Scientist: The target is a 4Fe-4S dicluster domain protein from the Terrabacteria group: MAKFLVKFNVDKCKGCELCVSVCPKNILAISTTEVNAKGYHPASITDMDSCIGCASCATICPDCVISIYAE

The starting antibody Fv, with heavy (H:) and light (L:) chains each numbered sequentially, is: VH: EVQLVQSGAEVKKPGDSLKISCKGSGYTSTNVFIGWVRQKPGKGLEWMGIIYVDAGAKRYSPSSLGQVSISVDKSISTAYLQWSSLKASDTAMYYCARLKVSISGLLLSRYFDYWGQGTLVTVSS VL: QSVLTQPPSVSAAPGQKVTISCSGSNSNIGKRYVSWYQQLPETAPKLLIYENNQRPSGIPDRFSGSKSGTSATLGITGLQTGDEADYYCGTFDLSSAEYVFGTGTKVTVL

Predicted starting complex, target first:
């Protein structure tokens, strides 16, 4: 069973929520507590173990914030 | 089998509106992106943008942003490319294509695996 | 938009080999898979090579791909008149977050 690691380059994120809208597992959200250097609330993942590795989030991101690795 | 069938050729005048379509079949809508690719007369392929069919999330190339609108009606598996006011410079062949996305080895793999037949748009003054 | 540079044209006699280069950068070819597309006259592009060197079903093994550093190469052996087409490389560019196509190469069979 493949597991996936999702990483965010939070300082590049502008909080546009595109990645949230394309996640089939609904495990992405804009952080309510973290603010990056430019004043945005960045994207985060709420349940890493549920990721299926589809990479839709990385594909739609206009700022290349998201990296996905298979383990 | 996967098919992308596009609407027919269009002859228009500057200032006209236009909406062209790309109907997909032979695949499920999960993790499906449709891209639009422009080819001006005698020129190469130029990516215009992509749309996620299921949720309608979309993004444009810099040259297309503010110039066209990409949309989808997922109930009929159809993506659209739309102009509110055509220019002569919009004369081109327009292709839709499915963007295949996966993790292969240690890298994201992204390529256009199926292409529509193209819609020729001619805008003449 | 970032540019993947290809020679404008290449030519060879039937049965010979041609190679088509595609020059990019560390933000695209250097870090991402390369695909190749064939566009026969008056037709839509078709996927020819994906993931640097993989052939989809129905593509004969006389078409091959490779990548080294920030450059990719398409090889066509046993050249046939039916191979006269425009060929485009393509990859994702991390610096602009865009898919980019090469400038295109016309193959002529002499």
């Amino acid at each position: 069973m493949a597991k996936f690691l999702v990483k965010f380059n939070v300082d590049k994120c502008k909080g546009c929520e595109l990645c949230v809208s394309v996640c089939p597992k609904n495990i992405l959200a804009i952080s309510t507590t973290e603010v990056n250097a430019k004043g945005y609330h960045p994207a985060s993942i709420t349940d890493m173990d549920s990721c299926i590795g589809c990479a839709s989030c990385a594909t739609i991101c206009p700022d290349c914030v998201i990296s996905i690795y298979a383990e | 089998e996967v098919q992308l069938v596009q609407s027919g050729a269009e002859v228009k005048k500057p200032g006209d509106s236009l909406k062209i379509s790309c109907k997909g079949s032979g695949y499920t809508s999960t993790n499906v992106f449709i891209g639009w690719v422009r080819q001006k007369p005698g020129k190469g392929l130029e990516w215009m943008g992509i749309i996620y069919v299921d949720a309608g999330a979309k993004r444009y190339s810099p040259s297309s942003l503010g110039q066209v609108s990409i949309s989808v009606d997922k109930s009929i598996s159809t993506a659209y490319l739309q102009w509110s006011s055509l220019k002569a410079s919009d004369t081109a062949m327009y292709y839709c294509a499915r963007l295949k996305v996966s993790i292969s080895g240690l890298l994201l793999s992204r390529y256009f695996d199926y292409w529509g037949q193209g819609t020729l748009v001619t805008v003449s003054s | 938009q970032s540019v993947l540079t290809q020679p404008p044209s290449v030519s060879a006699a039937p049965g010979q080999k041609v190679t088509i280069s595609c020059s990019g950068s560390n933000s695209n070819i250097g870090k991402r898979y390369v695909s190749w597309y064939q566009q026969l006259p008056e037709t839509a592009p078709k996927l020819l090579i994906y993931e640097n060197n993989q052939r989809p079903s129905g593509i004969p093994d006389r078409f091959s791909g490779s990548k080294s550093g920030t450059s990719a190469t398409l090889g066509i052996t046993g050249l046939q008149t039916g191979d006269e087409a425009d060929y485009y490389c393509g990859t994702f560019d991390l610096s602009s977050a865009e898919y980019v196509f090469g400038t295109g190469t016309k193959v002529t069979v002499l």

Colleague: Every structure and effect we discuss comes from computational prediction, not from measurement.

Scientist: What happens in the first round, with H:L108->F/L:F92->M?

Colleague: H:L108 in CDR-H3 rests against target A55, and L:F92 in CDR-L3 grazes target C64. The pair is expected to reduce affinity sharply. The variant cannot be placed reliably on the target, so neither change can be singled out. The starting design remains the parent, the one we build on.

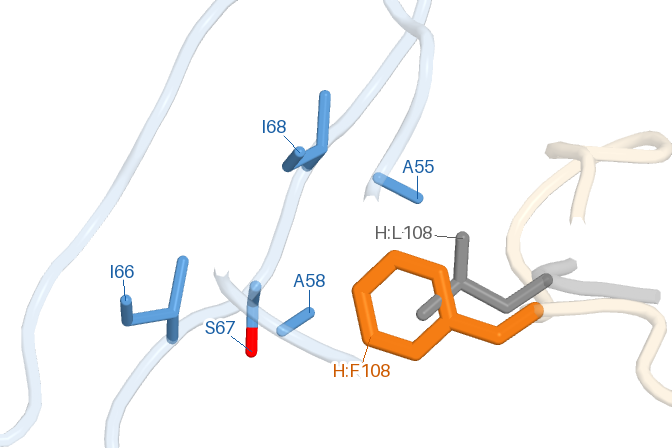
H:L108->F near target A55, A58 and I68, with the old side chain gray, the new one orange and target residues blue. These views use one predicted model apiece and draw its polar contacts as dashes; only those that persist from model to model count as bonds in the text.

Scientist: What about H:Y52->I in CDR-H2?

Colleague: The tyrosine lies against target V22 and S56 and hydrogen-bonds to the V22 backbone. Predicted affinity is about the same, so the parent stays. Isoleucine loses the bond but keeps both neighbors and reaches target I60, while other contacts shift. The hydrogen bond appears dispensable if a hydrophobic side chain covers this patch.

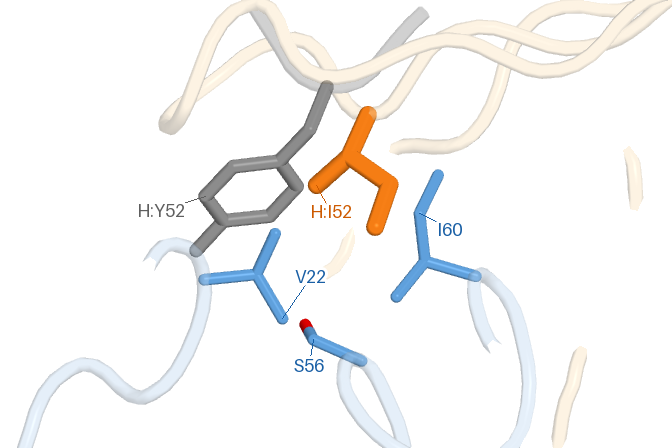
H:Y52->I beside target V22, S56 and I60.

Scientist: And H:I50->Y/H:I103->V?

Colleague: H:I50 in CDR-H2 brushes target T59 and I60, while H:I103 in CDR-H3 sits against target F4, G53 and I68. This variant is predicted to bind more weakly and is dropped. Its binding geometry is uncertain, so contacts cannot tell us why.

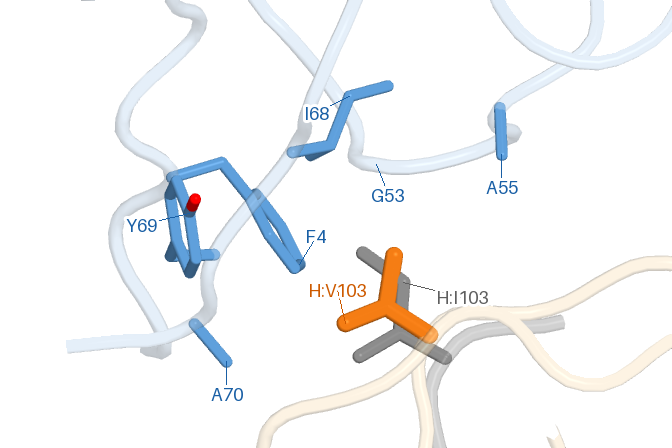
H:I103->V near target F4, G53 and I68.

Scientist: What does H:I50->Y do alone, at that light contact with target T59 and I60?

Colleague: It is expected to reduce affinity, and the parent is unchanged. Tyrosine leans on target T59 and hydrogen-bonds to its backbone, so the contacts alone do not explain the loss. Perhaps accommodating a larger, more polar group costs more than the bond returns.

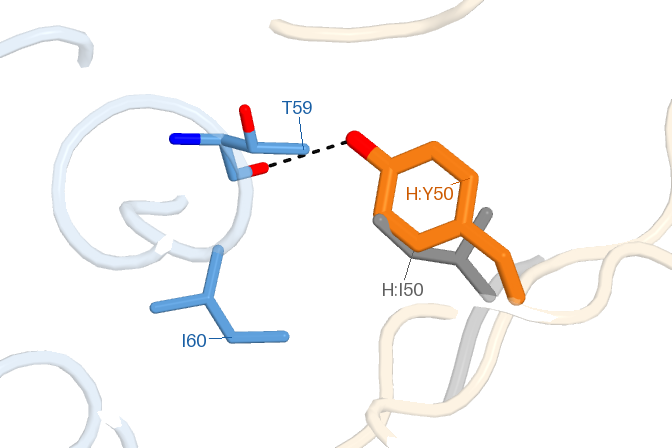
H:I50->Y beside target T59 and I60.

Scientist: How does H:I50->T/H:L108->N fare?

Colleague: The isoleucine skims target T59 and I60, and the leucine meets target A55. Replacing both is predicted to destabilize the complex greatly, so neither change is kept. No dependable arrangement emerges. Both put polar groups where hydrocarbon was, which may weaken hydrophobic packing, but their effects are not separated here.

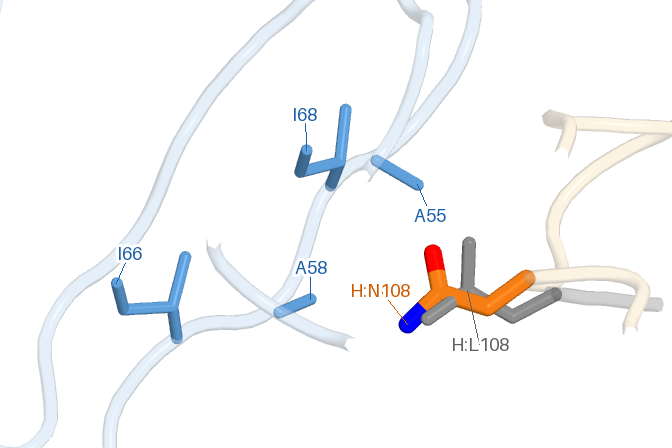
H:L108->N near target A55, A58, I66 and I68.

Scientist: What about L:Y99->W in CDR-L3?

Colleague: The tyrosine has no consistent contact with the target. With tryptophan, the design is predicted to bind more tightly and becomes the parent. L:W99 reaches target T59, and L:F92 settles against target C64. The larger indole probably fills space beside the target helix that tyrosine leaves open.

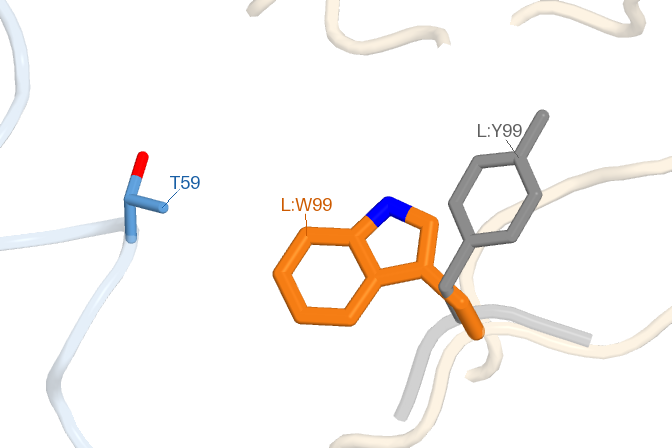
L:Y99->W beside target T59.

Scientist: On that parent, what does H:L106->I do?

Colleague: This CDR-H3 leucine only grazes target Y69. Affinity is expected to stay about level, and the change is not kept. Isoleucine makes glancing contact with target I68 and Y69, suggesting that the position is too peripheral for branching to matter much.

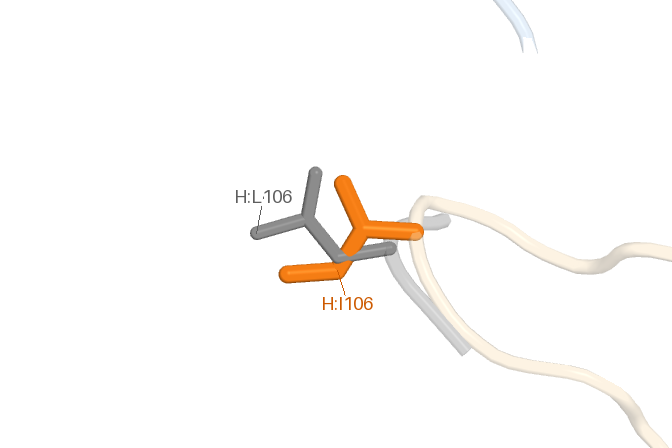
H:L106->I, with no target residue close enough to be drawn.

Scientist: And H:I103->V by itself, where isoleucine meets target F4, G53 and I68?

Colleague: It is predicted to bind about as tightly as the parent, which keeps its isoleucine. Valine holds those contacts and adds target Y69 and A70, while H:G105 forms a backbone-to-backbone hydrogen bond with A70. The smaller side chain may let the loop approach the target strand, though without a net gain.

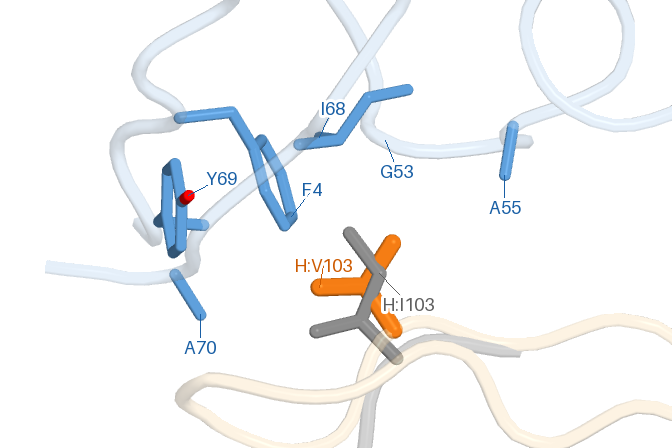
H:I103->V among target F4, G53, I68, Y69 and A70.

Scientist: What comes of H:F33->Y/H:Y52->I?

Colleague: H:F33 in CDR-H1 lies across S56, T59 and I60 of the target helix, and H:Y52 touches target V22 and bonds to its backbone. The pair is expected to reduce affinity greatly and is discarded. Its placement is unreliable. Since H:Y52->I is neutral on the earlier parent, I suspect the added hydroxyl at H:33, although this round does not isolate it.

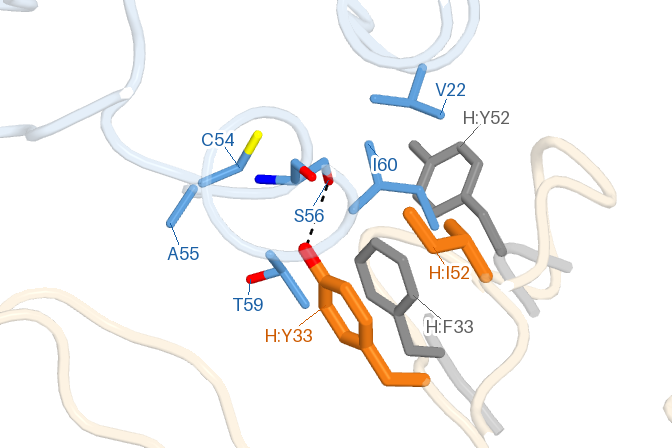
H:F33->Y/H:Y52->I near target V22, S56, T59 and I60.

Scientist: What about H:I50->T alone?

Colleague: In this parent, the isoleucine rests on target T59. Threonine is predicted to destabilize the complex severely, so isoleucine stays. There is no trustworthy structure to inspect, but with tyrosine also unfavorable, the site seems to prefer a medium-sized, fully nonpolar side chain.

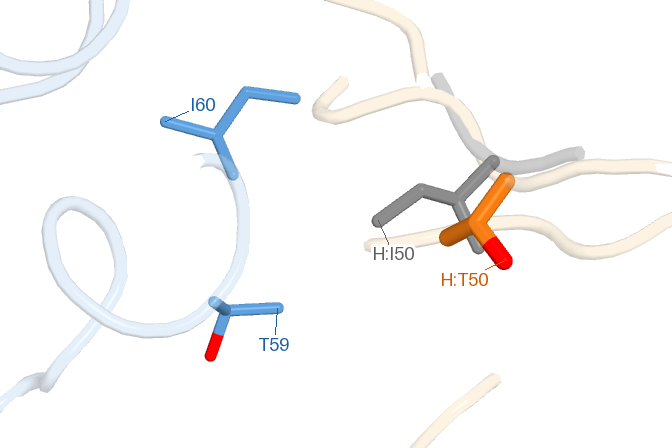
H:I50->T overlaid on the parent's pose, beside target T59 and I60.

Scientist: And H:F33->Y/L:L94->F?

Colleague: H:F33 covers target S56, T59 and I60, while L:L94 in CDR-L3 just reaches target C64. The variant is predicted to bind far more weakly and is set aside, with no clear binding mode. Both pairs containing H:F33->Y fare badly, which hints that its hydroxyl fits poorly against the helix, but each includes another change.

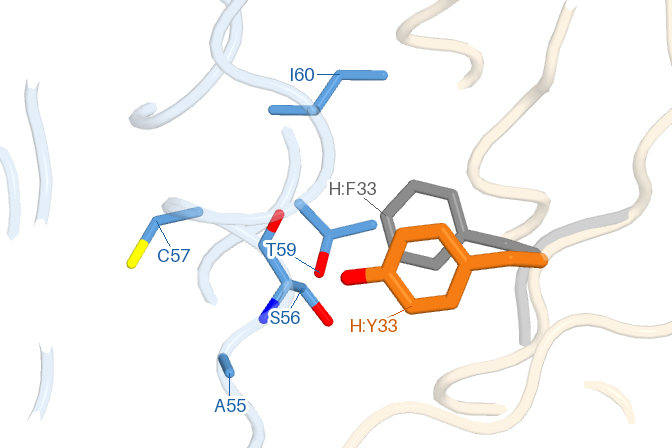
H:F33->Y overlaid on the parent's pose, near target S56, T59 and I60.

Scientist: How about H:Y52->F/L:L94->K?

Colleague: H:Y52 contacts target V22 and bonds to its backbone, and L:L94 brushes target C64. Together the changes are expected to enhance affinity, and both enter the parent. Phenylalanine lies against target V22 and S56 without the hydrogen bond, while lysine makes fuller contact with C64, possibly through its long hydrocarbon stem. Packing again seems sufficient at H:52, but either change could supply the gain.

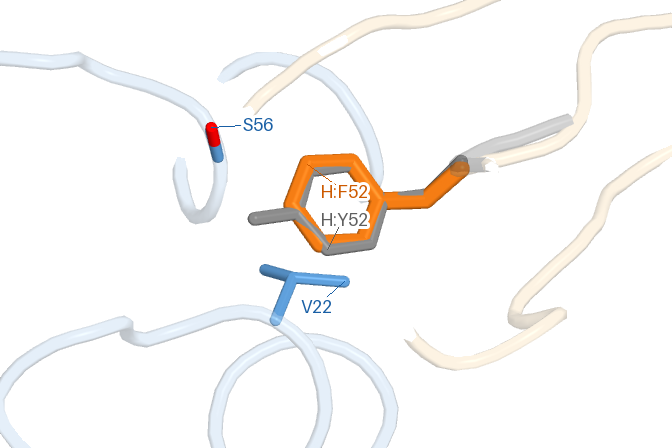
H:Y52->F beside target V22 and S56.

Scientist: What happens with H:V101->L/H:I103->D in CDR-H3?

Colleague: The valine sits on target A55, and the isoleucine on target F4, G53 and I68. This pair is predicted to destabilize the complex greatly and is not kept. Leucine shifts to target T59, aspartate has no lasting contact, and H:L108 loses target A55. A carboxylate probably suits that nonpolar patch poorly because it must shed water to enter, though the larger leucine may also displace the loop.

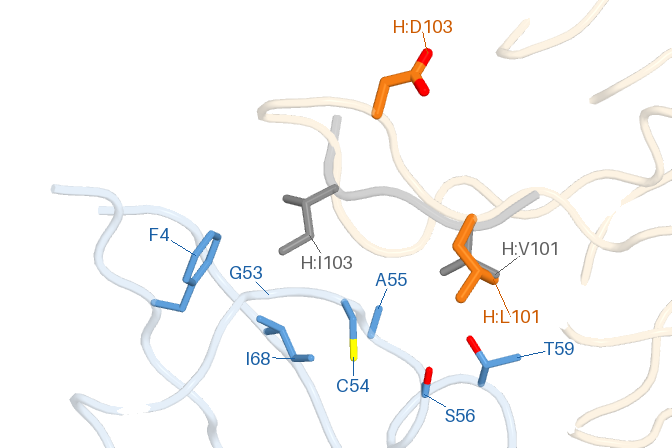
H:V101->L/H:I103->D near target F4, G53, A55, T59 and I68.

Scientist: And H:D54->N/H:R110->D?

Colleague: H:D54 in CDR-H2 makes no regular target contact, while H:R110 in CDR-H3 leans on target T59. The pair is predicted to stabilize the complex and gives us a new parent. Neither new residue holds a contact with the target. Instead, H:V101 gains target T59, H:I103 trades target F4 and G53 for A55, and H:L108 leaves A55. The loop may sit better, or the altered charge may help, but the contacts do not settle the cause.

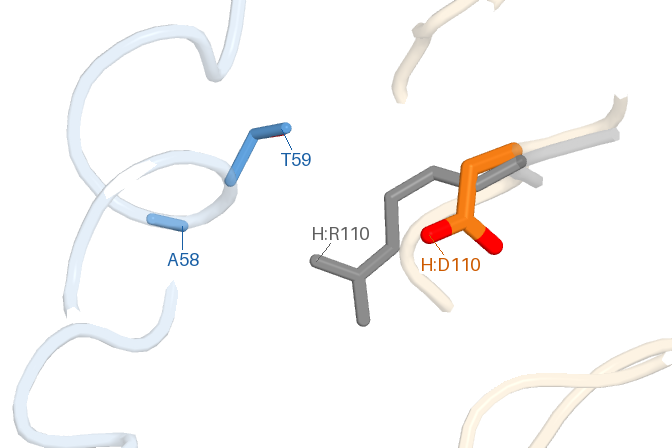
H:R110->D near target A58 and T59.

Scientist: What does H:I103->L/L:A97->T do?

Colleague: H:I103 now touches target A55 and I68, and L:A97 in CDR-L3 rests on target P62. The variant is predicted to bind more weakly, so the parent stands. Leucine meets target F4, G53 and I68, while threonine touches target P62 and C64 and hydrogen-bonds to the P62 backbone. However, H:R59 loses its bond to the target T59 backbone and its contact with C61, and H:F52 loses target S56. The local gains may come at the expense of the CDR-H2 fit.

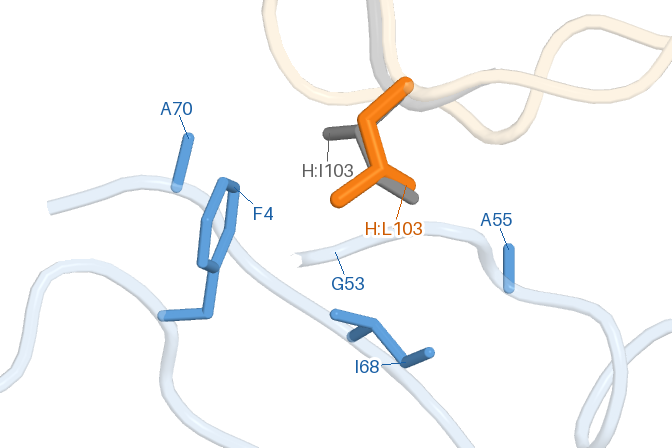
H:I103->L among target F4, G53, A55 and I68.

Scientist: What about H:F33->L/H:A57->F?

Colleague: H:F33 spans target S56, T59 and I60, and H:A57 in CDR-H2 also meets I60. The changes are expected to reduce affinity steeply and are dropped. The bound arrangement is uncertain. Removing a ring from the helix face could leave a gap, and adding one in place of alanine could crowd it, but we cannot separate the two.

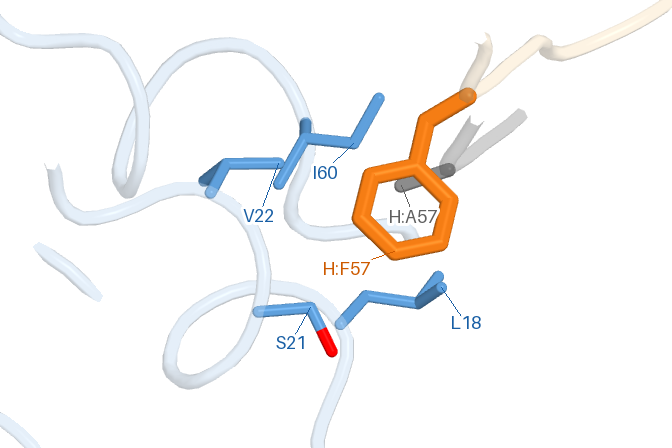
H:A57->F near target L18, S21, V22 and I60.

Scientist: And H:V101->I, where valine contacts target A55 and T59?

Colleague: The complex is predicted to be about equally stable, so valine stays. Isoleucine keeps target T59, but both it and H:I103 lose target A55. The extra carbon seems tolerated without improving the fit.

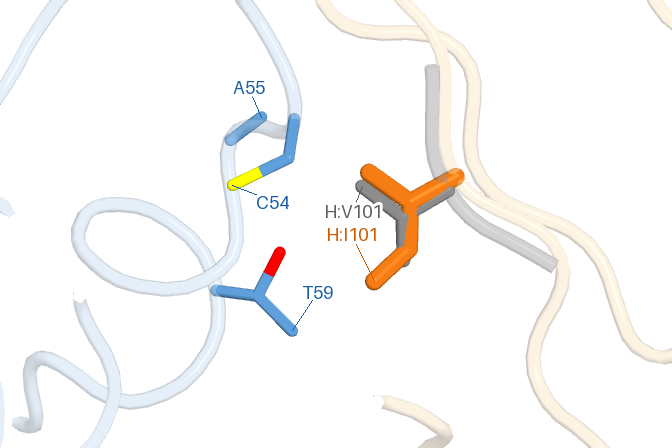
H:V101->I near target C54, A55 and T59.

Scientist: Which design is best overall?

Colleague: The one carrying H:Y52->F/H:D54->N/H:R110->D/L:L94->K/L:Y99->W. It is predicted to bind far more tightly than the start, with a confidently modelled interface: VH: EVQLVQSGAEVKKPGDSLKISCKGSGYTSTNVFIGWVRQKPGKGLEWMGIIFVNAGAKRYSPSSLGQVSISVDKSISTAYLQWSSLKASDTAMYYCARLKVSISGLLLSDYFDYWGQGTLVTVSS VL: QSVLTQPPSVSAAPGQKVTISCSGSNSNIGKRYVSWYQQLPETAPKLLIYENNQRPSGIPDRFSGSKSGTSATLGITGLQTGDEADYYCGTFDKSSAEWVFGTGTKVTVL

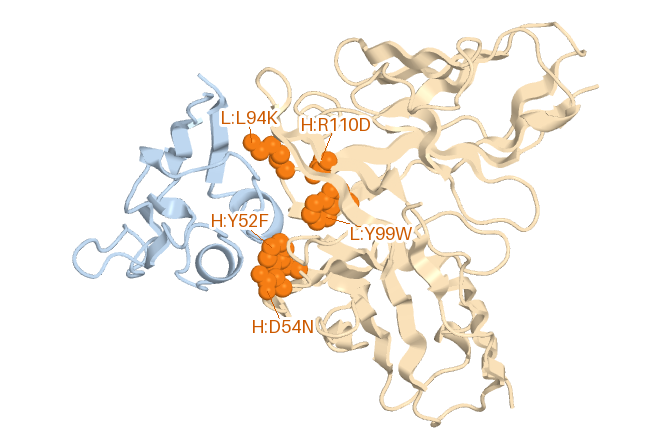
The whole final complex, with the target pale blue, the binder pale orange and side chains that differ from the start as orange spheres.

Scientist: So what does this target want from a binder?

Colleague: The predictions favor mostly nonpolar cover for the target helix at A55, S56, T59 and I60. That comes from aromatic H:F33 and L:W99, aliphatic H:I50 and H:V101, and small H:A57. The tryptophan is the only gain traced to a single change. Around this core, they favor a hydrophobic residue at H:52 against target V22, and isoleucine or valine at H:103 against target I68. H:R59 supplies hydrogen bonds to the backbone of target T59 and I60, while L:A97 and L:F92 meet the target loop at P62 and C64.

They disfavor tyrosine or threonine at H:50. With less certainty, because the changes come in pairs, they also disfavor replacing H:F33 or H:L108, enlarging H:A57, or putting an acidic residue at H:103. An added hydrogen bond is no assurance of higher predicted affinity, and preserving the fit around the helix appears to matter more.